The target was a probable oligoribonuclease.

Target sequence: MSTLYHTCDKIEQRIIWIDCEMTGLDVEKQTLCEIALIVTDSELNTIATGPDIVIHQPKEVLDNMEEWPRNTFHENGLMEKIIASKYSMADAENEVIDFLKLHALPGKSPIAGNSIYMDRLFIKKYMPKLDKFAHYRCIDVSTIKGLVQRWYPDYKHPKKQCTHRAFDDIMESIAELKNYRESIFVKSTASSF

Starting minibinder sequence: LSRYRSGPMTKEEERLARKHAKVSQQLLNALANYGKDSPESKRLYAETDEIHKAAKFEFKKRQ

In silico complex, binder last:
């Protein structure tokens, strides 16, 4: 018996999940230090795991960071990795683009994550090839979180780990969005009017 | 945007994309089951890196 089931992975509907670590939140004064990616299909199934690249920054940049992000980078071990890294910003962008060429069409896939608009600001400034590769729209899980907190105040959000490493944070963002889909969104069934 | 975007992938590029996706799934399973420091996770991470290097080589041939 032939069965038609939903196996539709439309490459143009794939989603580029990104997490960045920055020296701070002010894109005019701060820079990127790490970028990691995962590509999913439209159903949030992982297609491929991209690179997790720590980007070198000179000591004077790191010494001028605000106290909180500097302390965070020391606590999670990222500071030492930034100093030791051989990857320039341009090297990292090229690695990311080569990964995306395998798994996404130029201009079609939105960038997704938590507070992804902040990451997108830094990407636009420091990785313009990546910015142009992605669709101009984002999928910001933090927007959904904000609505859930306001409309479903009793909703129990999953506890996130304090890894502060970009790859693990991406997996938590994907899991968070899956949780909202299963718990809050109306399931797609038969049409009704 | 320019016309720099890929045309159809070559057969080797398609093979690498499928292999990379498969190893990515194995890596995610290993991370979930054994943690990032396990020998299996480290091996799979290295394998994804090798596939990525091969893909870079193939893309270079088309430039």
């Amino acid at each position: 018996m032939s069965t038609l089931y939903h196996t539709c992975d439309k490459i143009e509907q794939r989603i580029i999940w990104i997490d960045c670590e920055m020296t701070g939140l002010d894109v005019e004064k701060q820079t990127l230090c790490e970028i990691a990616l995962i590509v999913t299909d439209s159903e949030l199934n992982t297609i491929a795991t991209g690179p997790d690249i720590v980007i070198h920054q000179p000591k004077e940049v790191l010494d001028n960071m605000e106290e909180w992000p500097r302390n965070t980078f020391h606590e999670n071990g990222l500071m030492e990795k930034i100093i030791a890294s051989k990857y320039s910003m341009a090297d990292a962008e090229n690695e990311v683009i080569d990964f995306l060429k395998l798994h996404a069409l130029p201009g079609k896939s939105p960038i997704a994550g938590n507070s992804i608009y902040m990451d997108r600001l830094f990407i636009k400034k420091y990785m313009p090839k990546l910015d142009k590769f992605a669709h101009y729209r984002c999928i910001d899980v933090s927007t959904i979180k904000g609505l859930v907190q306001r409309w479903y105040p009793d909703y129990k959000h999953p506890k996130k780990q304090c890894t502060h490493r970009a790859f693990d944070d991406i997996m938590e963002s994907i899991a968070e969005l899956k949780n909202y889909r299963e718990s809050i969104f109306v399931k797609s069934t038969a049409s009704s009017f | 945007l320019s016309r720099y975007r890929s045309g159809p992938m070559t057969k080797e590029e398609e093979r690498l994309a499928r292999k990379h996706a498969k190893v990515s799934q194995q890596l995610l399973n290993a991370l979930a089951n054994y943690g990032k420091d396990s020998p299996e996770s480290k091996r799979l991470y290295a394998e994804t890196d090798e596939i990525h290097k091969a893909a870079k080589f193939e893309f270079k041939k088309r430039q």

Every structure and binding outcome described here was computed, not measured.

Round 1 tried A55F in the binder's second helix, where the alanine rested against target L102. Should A55F be adopted, the prediction went, the target would be held more weakly. The variant could not be placed reliably on the target, perhaps because a rigid aromatic ring was too much for that space.

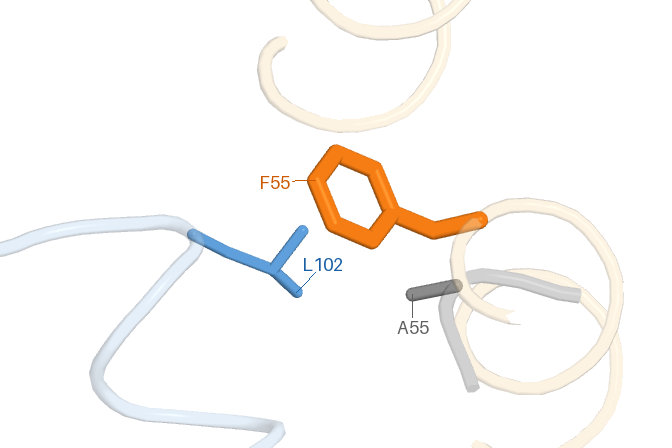
A55F beside target L102, with the old side chain in gray, the new one in orange and the target in blue. Dashes in these pictures mark polar contacts in a single prediction; the discussion ignores those that don't recur across predictions.

Round 2 made A17M in the first helix, at another alanine touching target L102. Where A17M was made, predicted affinity slipped. No dependable binding geometry emerged, so I can only suggest that the long methionine crowded the contact.

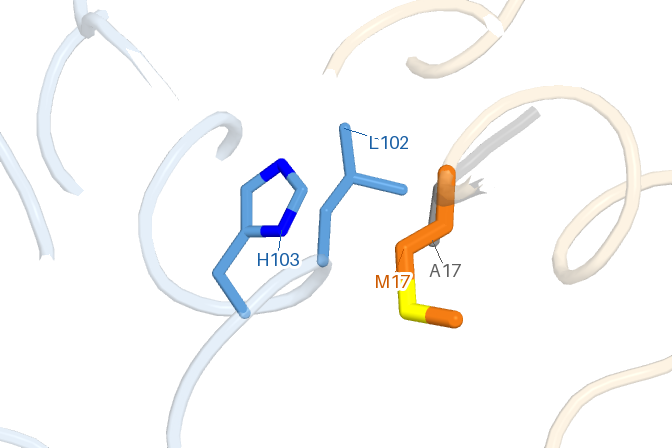
A17M with target L102 and H103.

Round 3 tested S24A. This first-helix serine sat against target A48 and T49 and hydrogen-bonded to both the backbone and side chain of T49. With S24A, the binder was expected to bind less tightly. Its position on the target became uncertain, and since alanine is serine without the hydroxyl, the missing hydrogen bonds were the likely cause.

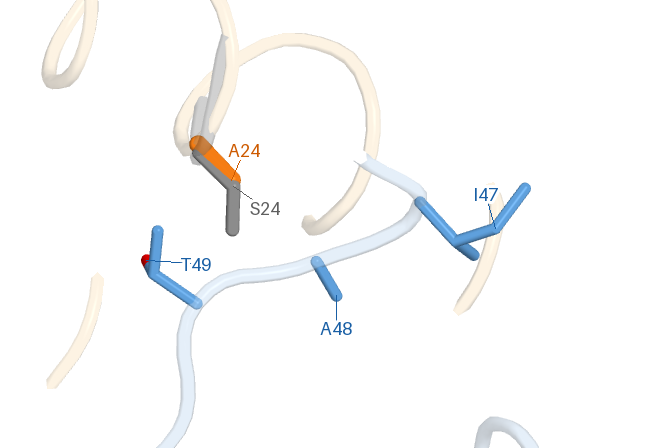
S24A overlaid on the earlier pose, with target I47, A48 and T49.

Round 4 replaced the same hydrogen-bonding serine through S24W. After S24W, the binder was predicted to bind more loosely. Again there was no trustworthy complex. Tryptophan lacks the hydroxyl too, and probably added clashes where the helix lay close to the target's strand.

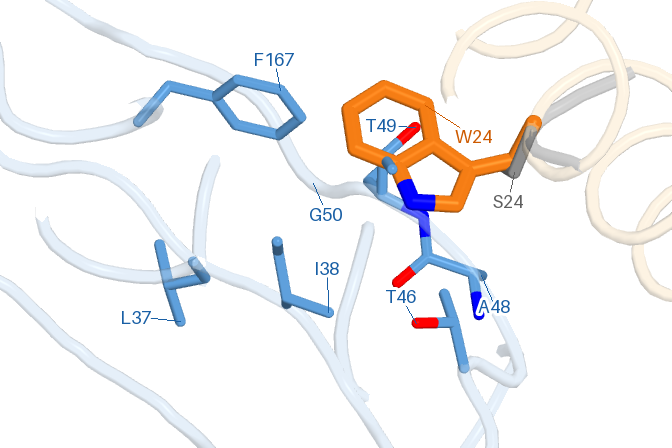
S24W overlaid on the earlier pose, with target residues including I38, T46, A48 and T49.

Round 5 combined R5N+F59D. Binder R5, in the N-terminal loop, touched target P106, while F59, in the second helix, lay across target D98, K101 and L102. Given this pair, the binder was expected to bind the target worse. The variant had no reliable placement, and the two mutations' effects could not be separated. The starting design remained the running best.

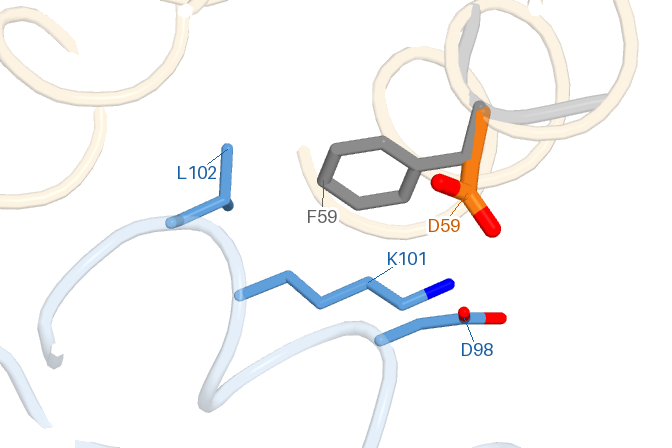
F59D overlaid on the earlier pose, with target D98, K101 and L102.

Round 6 tried R5E alone, reversing the charge next to target P106. Should R5E be adopted, the target was predicted to be held more tightly, so it entered the running best. The glutamate found no consistent partner, although binder H20 gained a contact with target A48. Removing a positive charge may have suited this region, but the contacts did not establish why.

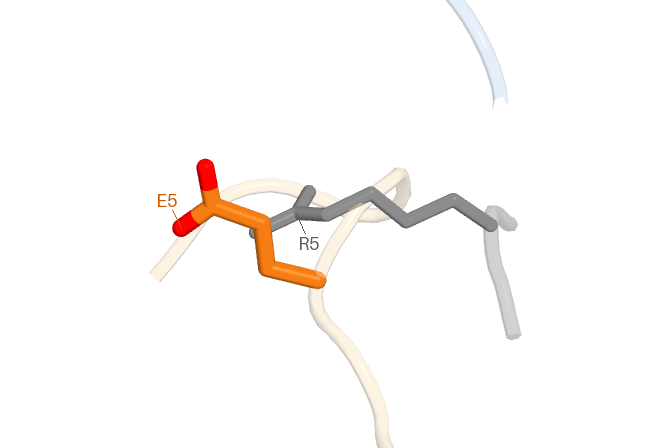
R5E with the old binder overlaid on the new pose and no target residue near enough to draw.

Round 7 introduced R3L+D49R, in the N-terminal loop and second helix respectively, where neither old residue had a stable target contact. Where both were made, computed affinity climbed, and both were carried forward. Binder L3 touched target K132. Binder R49 lay against target P51, hydrogen-bonded to Y87 and formed a salt bridge with E95, while binder Y45 gained a hydrogen bond to the backbone of target D52. Either mutation could have supplied the benefit.

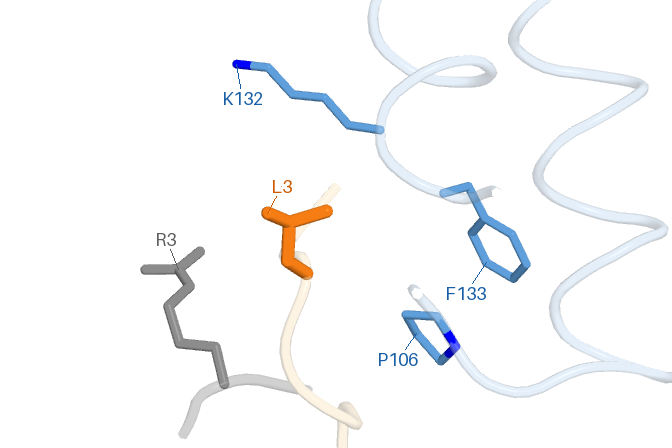
R3L with the old binder overlaid on the new pose, near target P106, K132 and F133.

Round 8 tested Y45L in the second helix, where the tyrosine contacted target D52 and F167 and made that backbone hydrogen bond. With Y45L, the binder was expected to bind about as tightly, and the running best stood. Leucine made no lasting contact, and binder R49 lost its partners, while binder H20 met target A48. Those lost interactions may have been worth less than they looked.

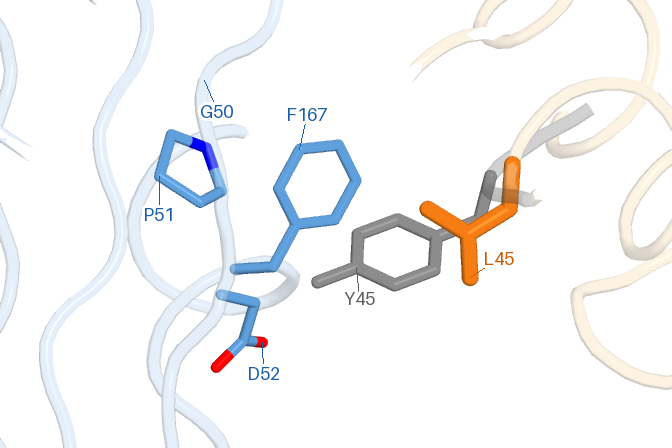
Y45L with target G50, P51, D52 and F167.

Round 9 made F59D alone, removing the ring that covered target D98, K101 and L102. After F59D, the binder was predicted to bind far more loosely. Aspartate formed a salt bridge with target K101, but that apparently could not repay the loss of nonpolar packing, especially with acidic target D98 nearby.

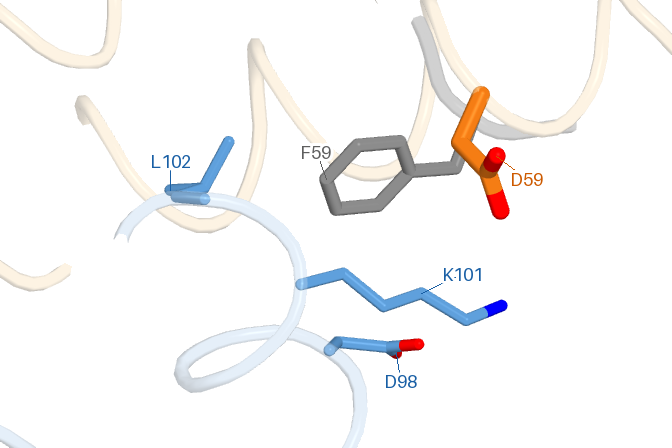
F59D with target D98, K101 and L102.

Round 10 tried K36M in the loop between the binder's helices, where lysine leaned on target R165. Given K36M, the binder was expected to bind the target about the same, and lysine stayed. Methionine touched target F167 instead, seemingly an even trade.

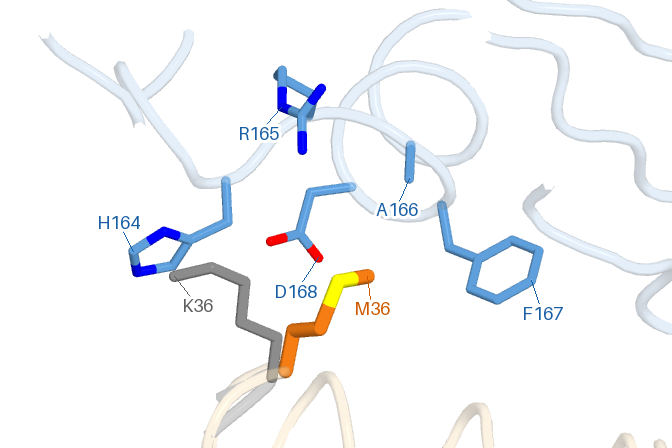
K36M with target residues H164 through D168.

Round 11 replaced that lysine beside target R165 with something larger, K36W. Should K36W be adopted, the target was predicted to be held about equally tightly, so the running best was unchanged. Tryptophan contacted target F167 and hydrogen-bonded to D168, but binder Y45 lost its own contact with F167, which may have cancelled any gain.

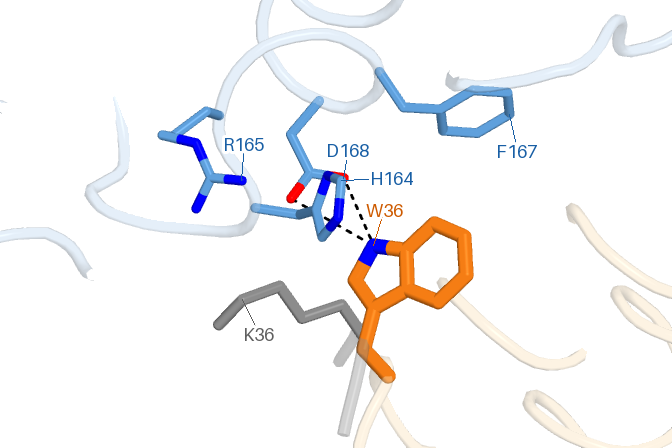
K36W with target H164, R165, F167 and D168.

Round 12 paired Q25L+Y45F. Binder Q25, in the first helix, only grazed target T46, while Y45 engaged target D52 and F167. Where this pair was made, modelled affinity slipped. L25 still just brushed the threonine, F45 had no persistent contact, and binder R49 lost target P51, Y87 and E95. Y45L had tolerated similar losses, so the missing hydroxyl could not simply be blamed.

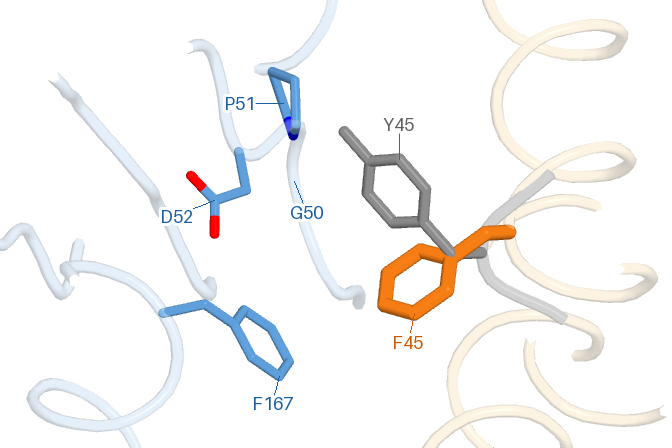
Y45F, from Q25L+Y45F, with target G50, P51, D52 and F167.

Round 13 tested A32W+Y45F, changing the same tyrosine along with a first-helix alanine that had no regular target partner. With both, the binder was expected to bind far less tightly. W32 found no partner either. F45 kept target F167 but lost D52, and binder R49 lost target P51 and E95, although binder Q25 gained a hydrogen bond to the backbone of target T46. The tryptophan may have disturbed the binder's own packing, but neither mutation was tested alone.

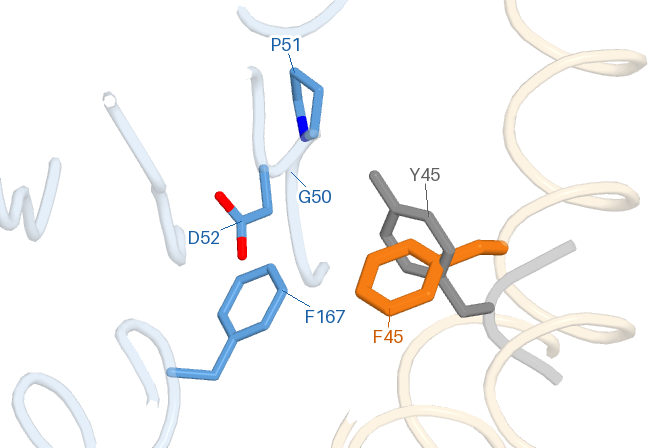
Y45F, from A32W+Y45F, with target G50, P51, D52 and F167.

Round 14 made F59Y, adding a hydroxyl to the ring over target D98, K101 and L102. After F59Y, the binder was predicted to bind tighter, and this became the running best. The binder shifted, with tyrosine touching only target L102. Binder S2 now met target K101, and binder L3 contacted target L102 and made a backbone-to-backbone hydrogen bond with K101. Binder H20 lost its hydrogen bond to target H103, and binder R49 its links to target Y87 and E95. Better seating of the N-terminal loop plausibly outweighed these losses.

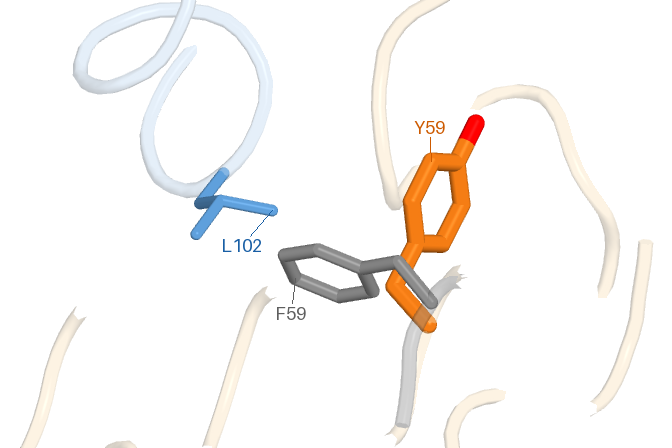
F59Y with the old binder overlaid on the new pose, beside target L102.

Round 15 tried the reversion R49D. By then, the arginine lay along target G50 and P51 and hydrogen-bonded to the backbone of target T49. Given R49D, the binder was expected to bind the target much as before, and arginine was retained. Aspartate made no stable contact, and other contacts rearranged, several in the N-terminal loop. This hinted that R3L had mattered more in round 7, though the pose had since changed.

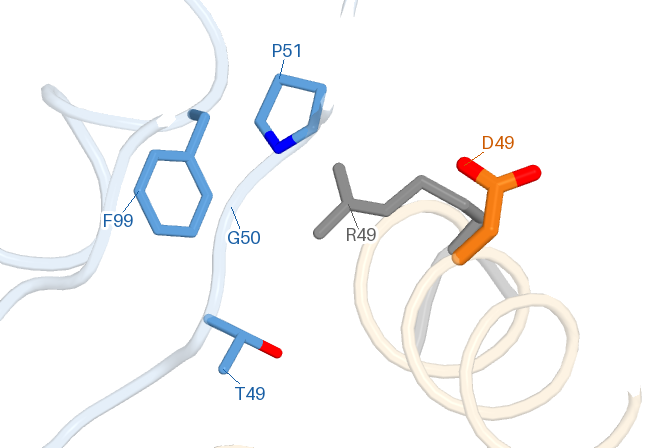
R49D with target T49, G50, P51 and F99.

Round 16 combined L3G+L27I. Binder L3 held target K101 and L102, and L27, in the first helix, rested on target T49. Should both be adopted, the target was predicted to be held far more weakly. Glycine disengaged, isoleucine only skimmed the threonine, and binder S2 and Y4 lost contacts with target K101, I11 and R14. The binder shifted, and new salt bridges from its K36 did not compensate. A flexible glycine may have released the loop, although the branching of isoleucine near the helix backbone could also have hurt.

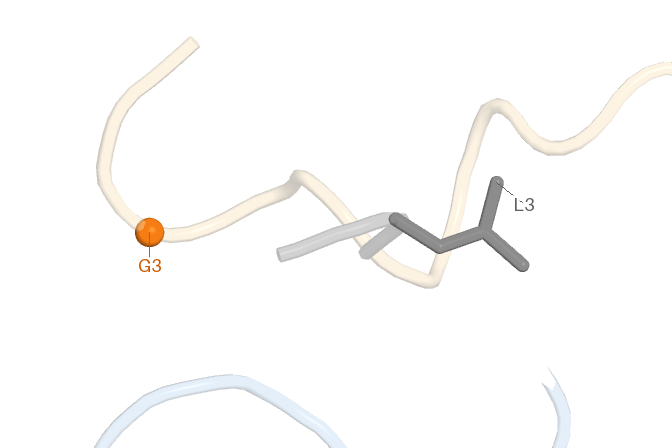
L3G with the old binder overlaid on the new pose and no target residue near enough to draw.

Round 17 tested L31F, at a first-helix leucine nestled against target F167 and M171. Where L31F was made, predicted affinity fell sharply. Phenylalanine touched the same pair, but the binder moved and its S2 and L3 lost their hold on target K101 and L102, despite new polar contacts elsewhere. The larger ring probably levered the helix out of position.

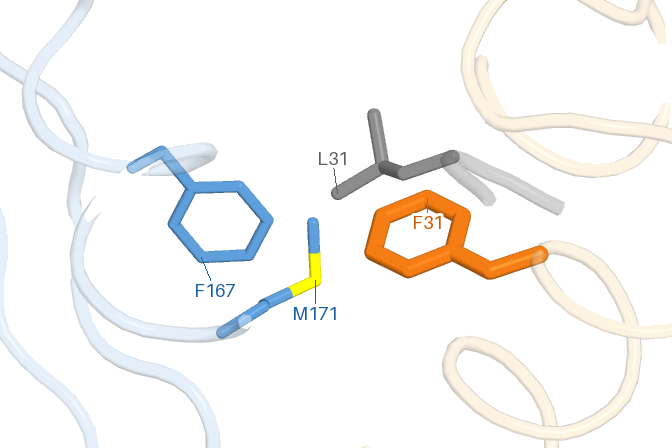
L31F with target F167 and M171.

Round 18 tried A55L, at an alanine that by then scarcely reached target L102. With A55L, the binder was expected to bind more tightly, and the mutation was kept. Leucine packed against L102, while binder H52 lost its contact there. It probably filled a gap that suited an aliphatic side chain better than a ring, although A55F had been tested in a different background.

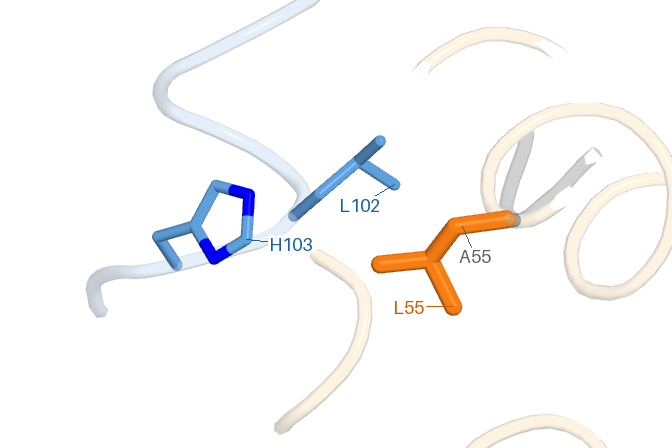
A55L with target L102 and H103.

The best design overall carried R3L+R5E+D49R+A55L+F59Y. It was predicted to bind far better than the start, with a confidently modelled interface.

Final sequence: LSLYESGPMTKEEERLARKHAKVSQQLLNALANYGKDSPESKRLYAETREIHKALKFEYKKRQ

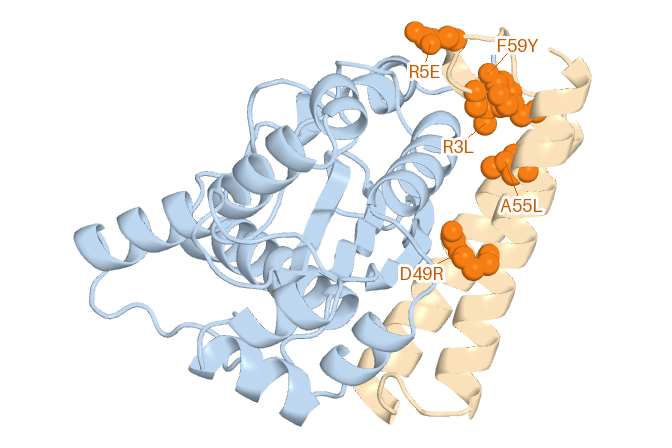
The final complex, with the target in pale blue, the binder in pale orange and side chains that differ from the start as orange spheres.

For this target, the predictions favored nonpolar packing around target L102, supplied by leucine at binder position 55, an aromatic residue at 59 (preferably tyrosine), and the N-terminal L3 and Y4. Glutamate did better than arginine at binder position 5. Along the target's strand they favored the small, hydrogen-bonding binder S24 against target T49, with binder L28 and L31 covering the hydrophobic patch around target I38, F167 and M171.

Binder positions 36 and 49 were tolerant, and 45 accepted leucine, though both pairs containing Y45F fared worse. The predictions argued against methionine at binder position 17, phenylalanine at 31 or 55, losing the hydroxyl at 24, aspartate at 59, and L3G+L27I. New salt bridges did not make up for lost packing around target L102.